The target is a nucleotidyltransferase from Sinirhodobacter, a member of a broad family of enzymes that transfer nucleotide groups onto other molecules. The sequence used here may be only one domain of the full protein. The binder is a nanobody, a single antibody domain that usually makes contact through three loops, CDR1, CDR2 and CDR3. Both chains are numbered straight through from their first residue, so the nanobody's numbers don't follow an antibody scheme.

Target sequence: MGDVPEKPSQALMQGRHVIRQLVAQHRASNPRVFGSVLRREDGEDSDLDILVDPMPQTTLFDLGGLQEALEEALDVRVDVRTPRDLPERVRYRVLSEAVPV

Starting nanobody: EVQLQESGGGLVQAGGSLRLSCAASGSIDDIYLMGWYRQAPGKQREVVAVINSYGIAEYVDSVKGRFTISRDNAKNTVYLQMNSLKPEDTAVYYCNVKDSFGGRRREWGKGTLVTVSS

A model of the two together, with the target as the first chain:
Amino acid sequence: MGDVPEKPSQALMQGRHVIRQLVAQHRASNPRVFGSVLRREDGEDSDLDILVDPMPQTTLFDLGGLQEALEEALDVRVDVRTPRDLPERVRYRVLSEAVPV
Amino acid sequence: EVQLQESGGGLVQAGGSLRLSCAASGSIDDIYLMGWYRQAPGKQREVVAVINSYGIAEYVDSVKGRFTISRDNAKNTVYLQMNSLKPEDTAVYYCNVKDSFGGRRREWGKGTLVTVSS
């Protein structure tokens, strides 16, 4: 059986396929990672920061359900965001830095 | 660490109204999503309503038209106005928040009990 990841970067490496599946199941697309995982600054208490593109019909409940499903599947804290939910002052930098799952 | 304090519950007759409050305090840098959840006896906790930092609110179908979520960003406080209450709304109500620099609190607080009598 697979090991329980100790931090978000391990969860990402082990769970890329499940992330893509859950994102599609919750009316979203284009999963990307950003934040401390990209800079290799993540620890056991860090969130796995996932950026997704919602569809026009995607609800906040879809996104909240996605976050809960990812946390359950990956056994790490997950923070799901959309480009609109990023603070304006950092939005362009995060969008340019984010790396596809 | 973020601390959440729910208040405003009570006993009310069917058709009545209640207003719930939840103040978030502690190590909070930026709260963008706030929400209300409830757990009825013998059931799992479910989402009731959420509101983002732009004021966009969404509700579970069973409460649409009856409940209104709102927030005061200056006070990091979320409210739930509950009108036309029904016995099936009886539950312990909890709030939760999501910020930019800390994880969501995994442990739920005590919540606030809402009892709707027929």

The site on the target mixes several kinds of chemistry. L60 and F61 form a greasy patch, with F34, L86, V90 and V94 offering more hydrophobic surface. Acidic residues D47, D49 and D79 lie on strands, and E71 on a helix. Basic residues are plentiful too: R39, R77, R81, R84 and R91.

The starting nanobody meets this surface with all three loops. Its V50 and E58, both in CDR2, pack on L60 and F61, and E58 also hydrogen-bonds to the backbone there. Y54, also in CDR2, packs on R84 and bonds to its backbone. In CDR3, K98 pairs with D79 and R104 with E71. Every structure here is a computed model, and whether a mutant binds better, worse or the same is likewise a computational judgment, not a measurement.

The first mutant combines L to N at position 33, Y to I at position 59 and S to A at position 100. Once these are made, the binder is predicted to grip the target more loosely than the current lead, which is still the starting design. L33 in CDR1 lies near the target's L60, Y59 in CDR2 near F61, and S100 in CDR3 near R81, all lightly. The model of the mutant gives no dependable placement. Polar asparagine is probably a poor neighbor for greasy L60, but the replacements aren't separated. The lead stays.

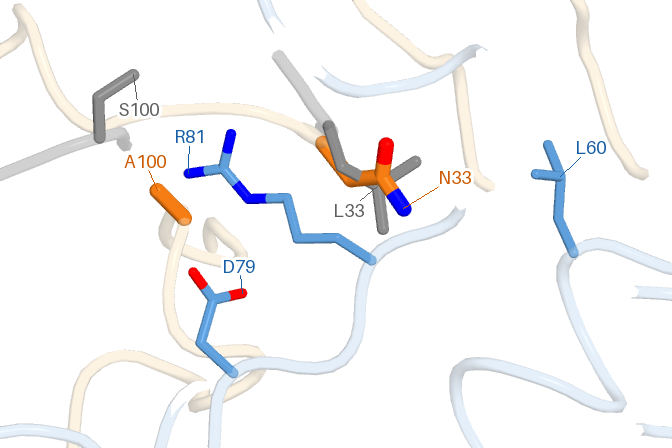
L33N and S100A near the target's L60, D79 and R81, with the old side chain in gray, the new one in orange and the target in blue, laid onto the earlier design's pose. In every panel, a dashed line is a polar contact in that particular model; the discussion ignores those that don't recur across predictions.

Next come E to M at position 58, K to W at position 98 and S to W at position 100: a worse binder, by prediction. In the lead, E58 packs on T59, L60 and F61, while K98 forms a salt bridge with D79 and a hydrogen bond with Q67. Tryptophan can't replace lysine's positive charge, a likely cost, though the blame can't be divided among the replacements. The lead is unchanged.

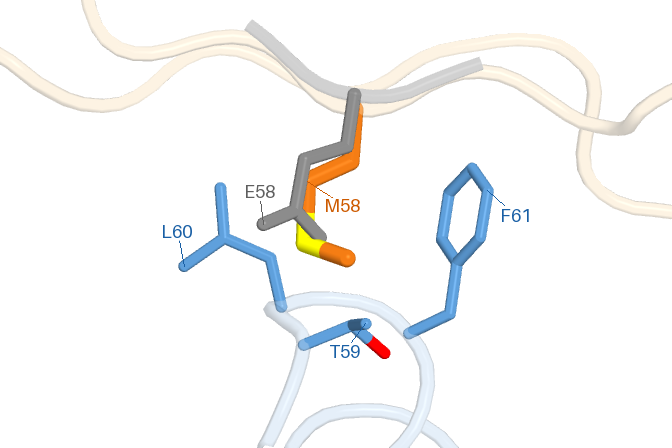
E58M beside the target's T59, L60 and F61, laid onto the earlier design's pose.

For the mutant with G to D at position 103, a single replacement, we'd expect binding to be weaker than the current lead's. G103 sits in CDR3, just touching the target's D47. Aspartate brings a negative charge to a spot where D47 and nearby D45 are already negative, so repulsion is a reasonable inference. The predicted complex is too uncertain to show what the new side chain does. G103 stays.

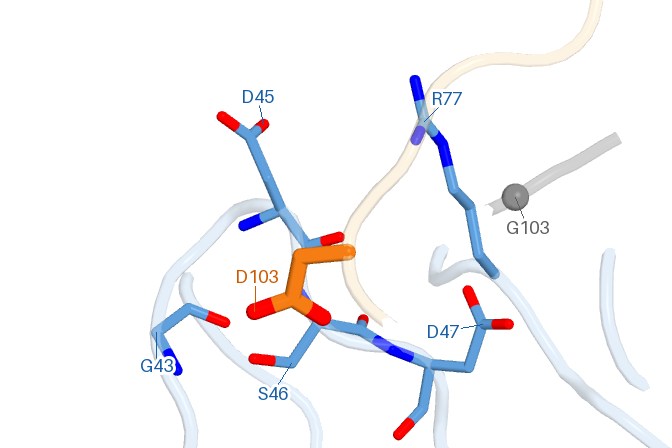
G103D near the target's G43, D45, S46, D47 and R77, laid onto the earlier design's pose.

Another mutant carries E to N at position 58, K to G at position 98 and S to G at position 100. In this binder, the combination is predicted to leave binding about unchanged. N58 still packs on T59, L60 and F61 and keeps a hydrogen bond to the backbone of L60. G98 loses lysine's contacts, and the R104 pairing with E71 disappears as the binder shifts. In partial exchange, the binder's F101 now packs on L60 and L63, and Y54 packs on D85. These gains may offset the losses. With no predicted advantage, the mutant is not carried forward.

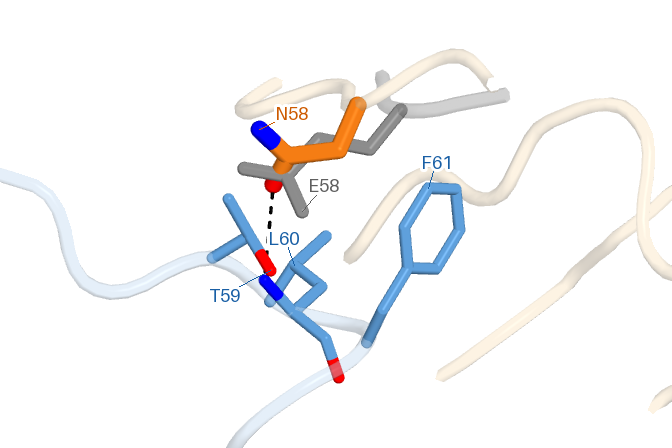
E58N beside the target's T59, L60 and F61.

Then E to D at position 58, K to E at position 98 and R to W at position 106, compared with the current lead, are predicted to reduce affinity for the target. K98 is the lead's partner for the acidic D79, and glutamate would turn that attraction into repulsion. That is a plausible reason, but D58 and W106 change at the same time, and the model offers no reliable interface from which to judge them. The starting design remains the lead.

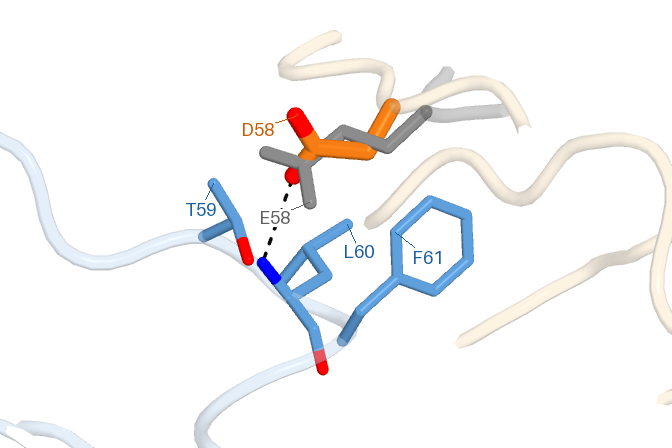
E58D beside the target's T59, L60 and F61.

With E to I at position 58, K to L at position 98 and S to E at position 100, the predicted interaction with the target is weakened. Isoleucine might seem suited to the greasy L60 and F61, but it can't make the side-chain hydrogen bonds that E58 makes to their backbone. Leucine likewise gives up K98's charge opposite D79. Either loss could contribute, and the uncertain model can't say which matters more. None of these replacements is kept.

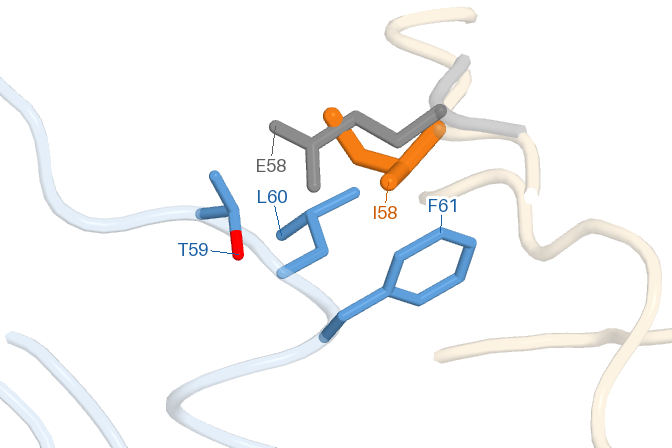
E58I beside the target's T59, L60 and F61, laid onto the earlier design's pose.

Once S becomes P at position 100, on its own, the binder is predicted to grip the target more loosely than the current lead does. S100 makes only slight contact with the target's R81, so lost side-chain contact explains little. Proline restricts the backbone, and a stiffer CDR3 may no longer suit the surface; that remains an inference, since the docked position is unclear. S100 stays.

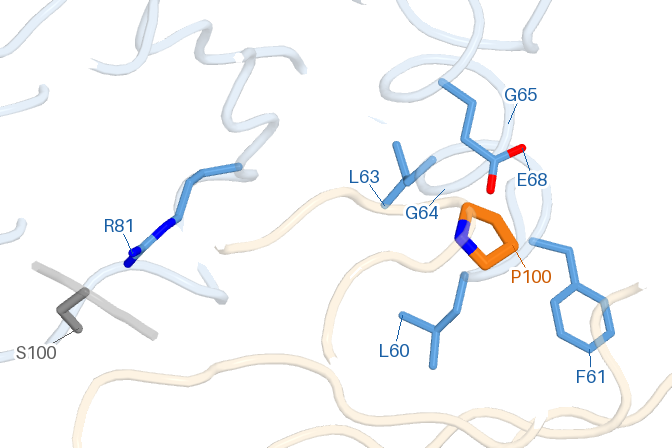
S100P with the target's L60, F61, L63, G64, G65, E68 and R81, laid onto the earlier design's pose.

L to I at position 33, E to L at position 58 and R to L at position 104: a worse binder, according to the prediction. The clearest chemical loss is at position 104, where arginine's salt bridge with the target's E71 has no equivalent in leucine. L58 also lacks glutamate's hydrogen-bonding group. The replacements come as a set, however, and no trustworthy arrangement emerges to separate their effects. The lead holds.

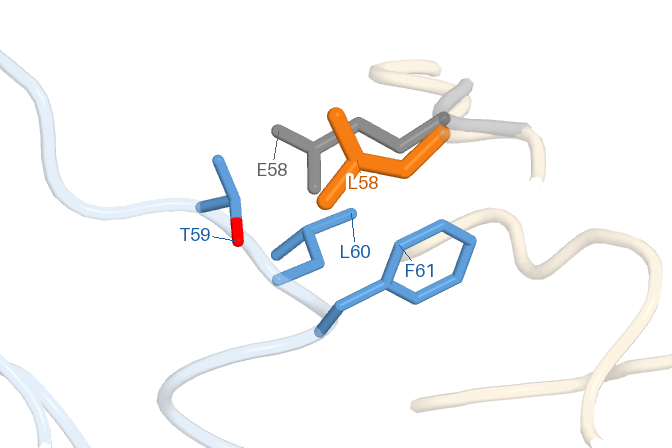
E58L beside the target's T59, L60 and F61, laid onto the earlier design's pose.

For the mutant with Y to I at position 54, we'd expect binding to be weaker than the current lead's. Y54 packs on R84 and hydrogen-bonds to its backbone. Isoleucine is still hydrophobic, but it has neither the aromatic ring nor the hydroxyl, which probably accounts for the drop. The computed pose is not secure enough to reveal any substitute contact. The tyrosine is retained.

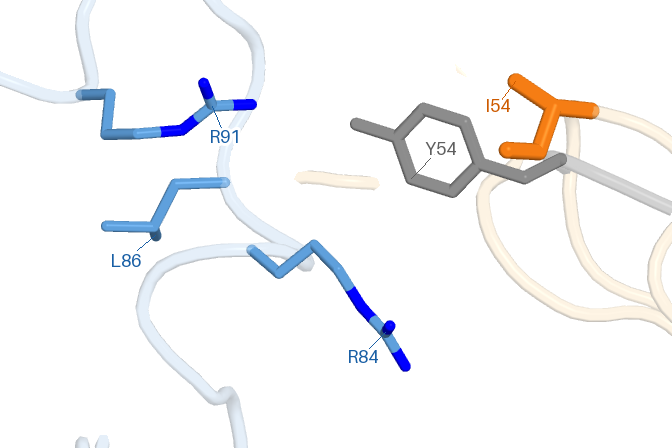
Y54I near the target's R84, L86 and R91.

In this binder, I to E at position 56 is predicted to boost binding by a large margin. I56 in CDR2 only grazes the target's L60. E56 instead forms a salt bridge with R84, and the pairing of opposite charges is the likely reason for the gain. Elsewhere, D29 in CDR1 pairs with R89, while R104 gives up its salt bridge with E71. This mutant becomes the current lead, so E56 is carried forward.

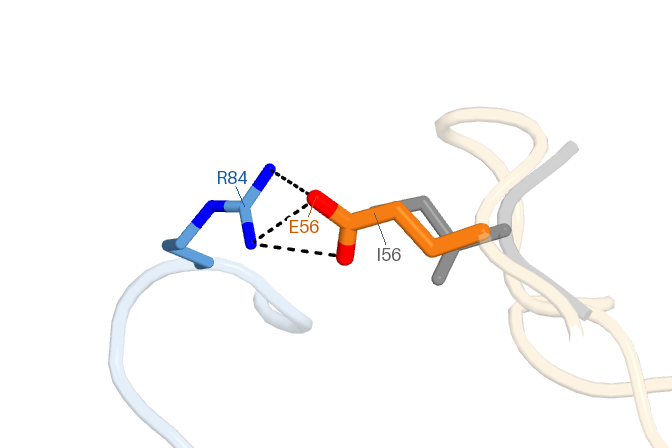
I56E beside the target's R84.

On this new lead, V to E at position 50, E to D at position 56 and R to Q at position 106 are together predicted to reduce affinity for the target. D56 keeps the salt bridge with R84, so that contact isn't what is missing. E50 still packs on F61 but no longer on L60, and a charged side chain is a doubtful fit for this greasy patch. The binder also shifts, losing D29's pairing with R89, so V50E can't be given all the blame. The mutant is set aside.

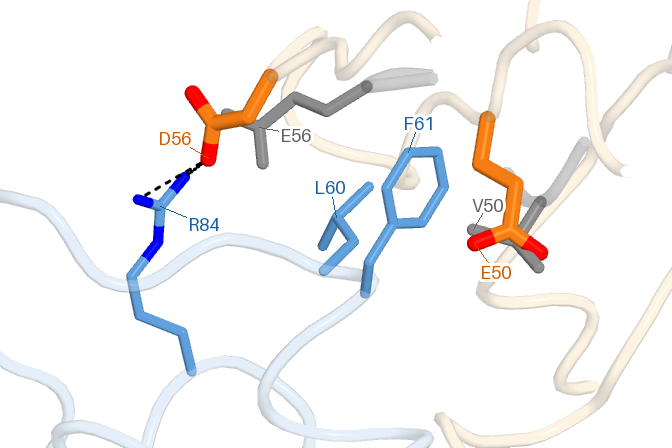
V50E and E56D near the target's L60, F61 and R84.

In the mutant with R to Y at position 104, made alone, the predicted interaction with the target is weakened. R104 now has only light contact with D45 and R77. Y104 packs on Q67, and its backbone hydrogen-bonds to R77, while the binder's Y32 stops packing on R81. On paper the tyrosine gains more than it gives up, so the contacts don't explain the result well. R104 stays for now.

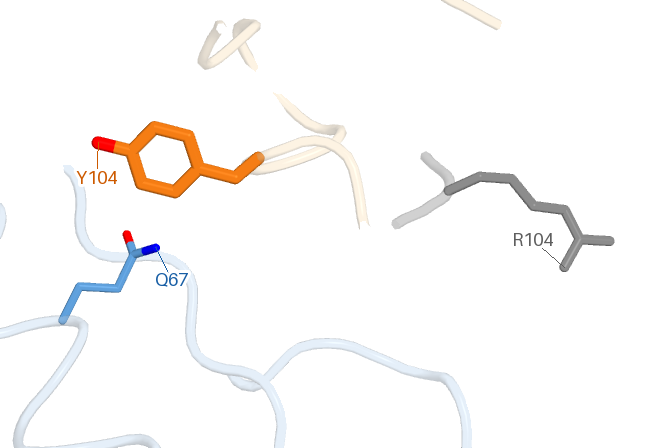
R104Y near the target's Q67, with the old binder laid onto the new pose.

Once E becomes R at position 56, S becomes G at position 100 and R becomes K at position 105, the binder is predicted to grip the target more loosely than the current lead does. R56 gives up the salt bridge with R84 and bonds to the backbone of T58 instead. Placing a positive charge near R84 is the likeliest problem. K105 still packs on R77, as R105 did, and G100 gains a backbone hydrogen bond to R81, but neither rescues the set. The lead keeps E56, S100 and R105.

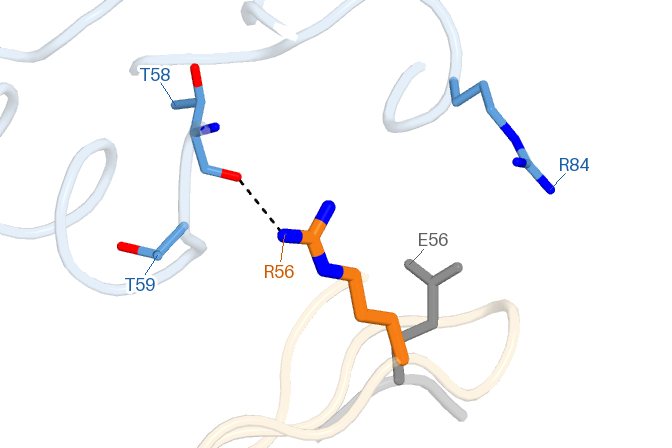
E56R near the target's T58, T59 and R84.

Y to V at position 54: a far worse binder, by prediction. In the current lead, Y54 packs on R84, hydrogen-bonds to its backbone and also bonds to R91. Valine is smaller, not aromatic and unable to form those side-chain hydrogen bonds, which plausibly explains the large loss. The model no longer places the mutant convincingly. Y54 is kept.

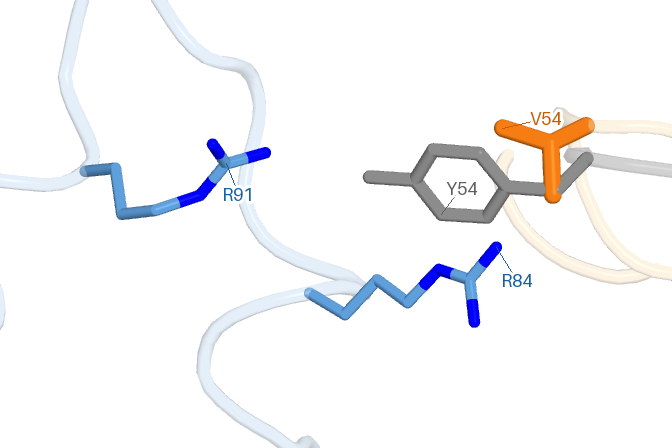
Y54V near the target's R84 and R91.

For the mutant with S to G at position 100, G to E at position 102 and R to Y at position 104, we'd expect binding to be stronger than the current lead's. E102, where glycine had no lasting contact, forms a salt bridge with R39 and packs on G35, despite the nearby negative charge of D49. G100 makes a backbone hydrogen bond to R81. Y104 now packs on D47, R77, V78 and D79 and bonds to Q67 and E71. Y104 alone was predicted to be worse, so its value seems to depend on its companions. E58 loses its backbone bonds to L60 and F61, yet the set is carried forward as the new lead.

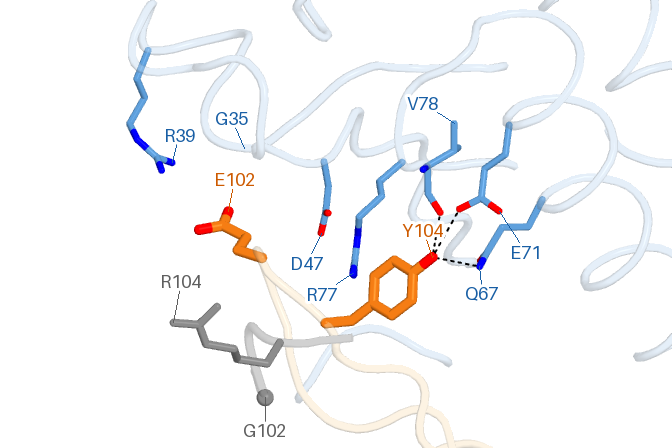
G102E and R104Y near the target's G35, R39, D47, Q67, E71, R77 and V78, with the old binder laid onto the new pose.

Now D to S at position 29, E to N at position 58 and Y to M at position 104 go in together. In this binder, the set is predicted to boost binding. N58 keeps the packing on T59, L60 and F61 and restores a side-chain hydrogen bond to the backbone of L60, a plausible contribution. M104 keeps its backbone bonds to D47 and R77 but makes fewer side-chain contacts than Y104. Y32 gains a bond to D79, L33 packs on L60 and Y54 regains its bond to R91, while K98 loses its salt bridge with D79. No replacement can be credited alone. All of them enter the current lead.

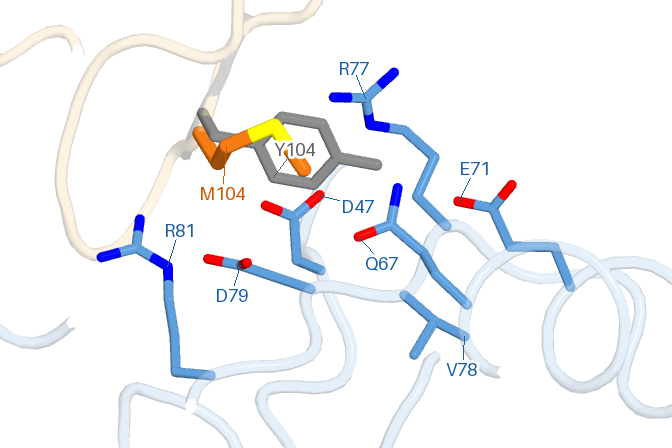
Y104M near the target's D47, Q67, E71, R77, V78, D79 and R81.

V to G at position 50, compared with the current lead, is predicted to reduce affinity for the target. V50 packs on L60 and F61, whereas G50 merely brushes them. Losing the hydrophobic side chain is the simplest explanation. Contacts also fade nearby, with N52 no longer packing on L60 and F101 no longer packing on V94. V50 stays, and the lead is unchanged.

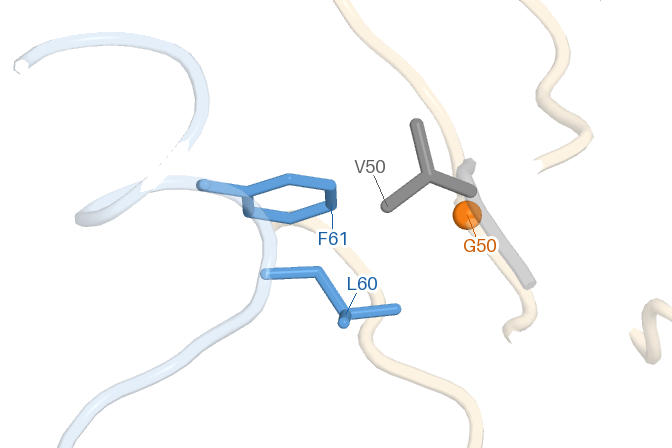
V50G beside the target's L60 and F61.

The best design overall is therefore the mutant that added S29, N58 and M104 to the earlier E56, G100 and E102. It is predicted to bind far better than the starting nanobody, and its modelled interface is confident.

Final nanobody: EVQLQESGGGLVQAGGSLRLSCAASGSISDIYLMGWYRQAPGKQREVVAVINSYGEANYVDSVKGRFTISRDNAKNTVYLQMNSLKPEDTAVYYCNVKDGFEGMRREWGKGTLVTVSS

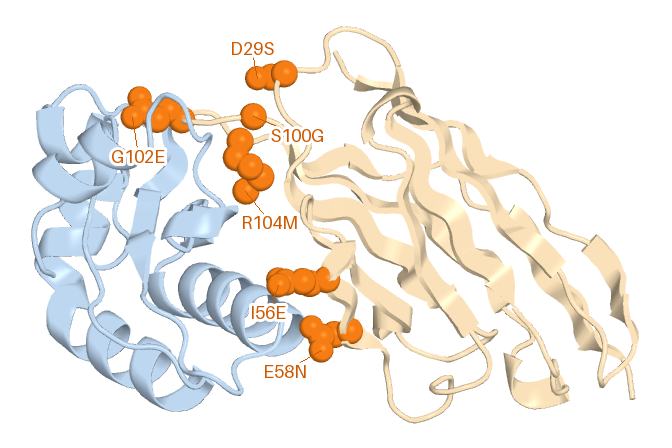
The whole final complex, with the target in pale blue, the binder in pale orange and the side chains that differ from the start shown as orange spheres.

What does this target want from a binder? The predictions favor a CDR2 that joins hydrophobic contact to well-placed polarity. At position 54, tyrosine is the clearest requirement: isoleucine and valine each fail alone, in different backgrounds. At position 56, glutamate has the strongest support, matching the positive charge of R84. Aspartate can make the same salt bridge, but only appears in a weaker combination; arginine also sits in a losing set and is best avoided.

The L60 and F61 patch favors valine at position 50. Glycine loses contact there, and glutamate looks unsuitable, though it was tried only with other changes. Position 58 wants a side chain that can both pack and hydrogen-bond. Glutamate and asparagine both serve, while methionine, isoleucine, leucine and aspartate appear only in losing sets. Leucine at position 33 suits L60, with less certainty because its alternatives were never isolated.

In CDR3, glutamate at position 102 is promising opposite R39, and glycine at position 100 is compatible with the best design, but it also appears in sets with no gain. Proline at 100 and aspartate at 103 are each disfavored alone, the latter probably because it faces the acidic D47. Position 104 depends on context: tyrosine loses alone but joins a winning set, and methionine follows in another. Lysine at position 98 suits the acidic and polar surface around D79 and Q67, though glycine was tolerated in one combination. F101 was never varied, but in the final model it packs on F34, L86, P87, V90 and V94, a good reason to preserve it.

Overall, the predictions favor keeping the tyrosine, filling the greasy patch without burying a charge in it, and placing acids beside the target's arginines rather than its aspartates.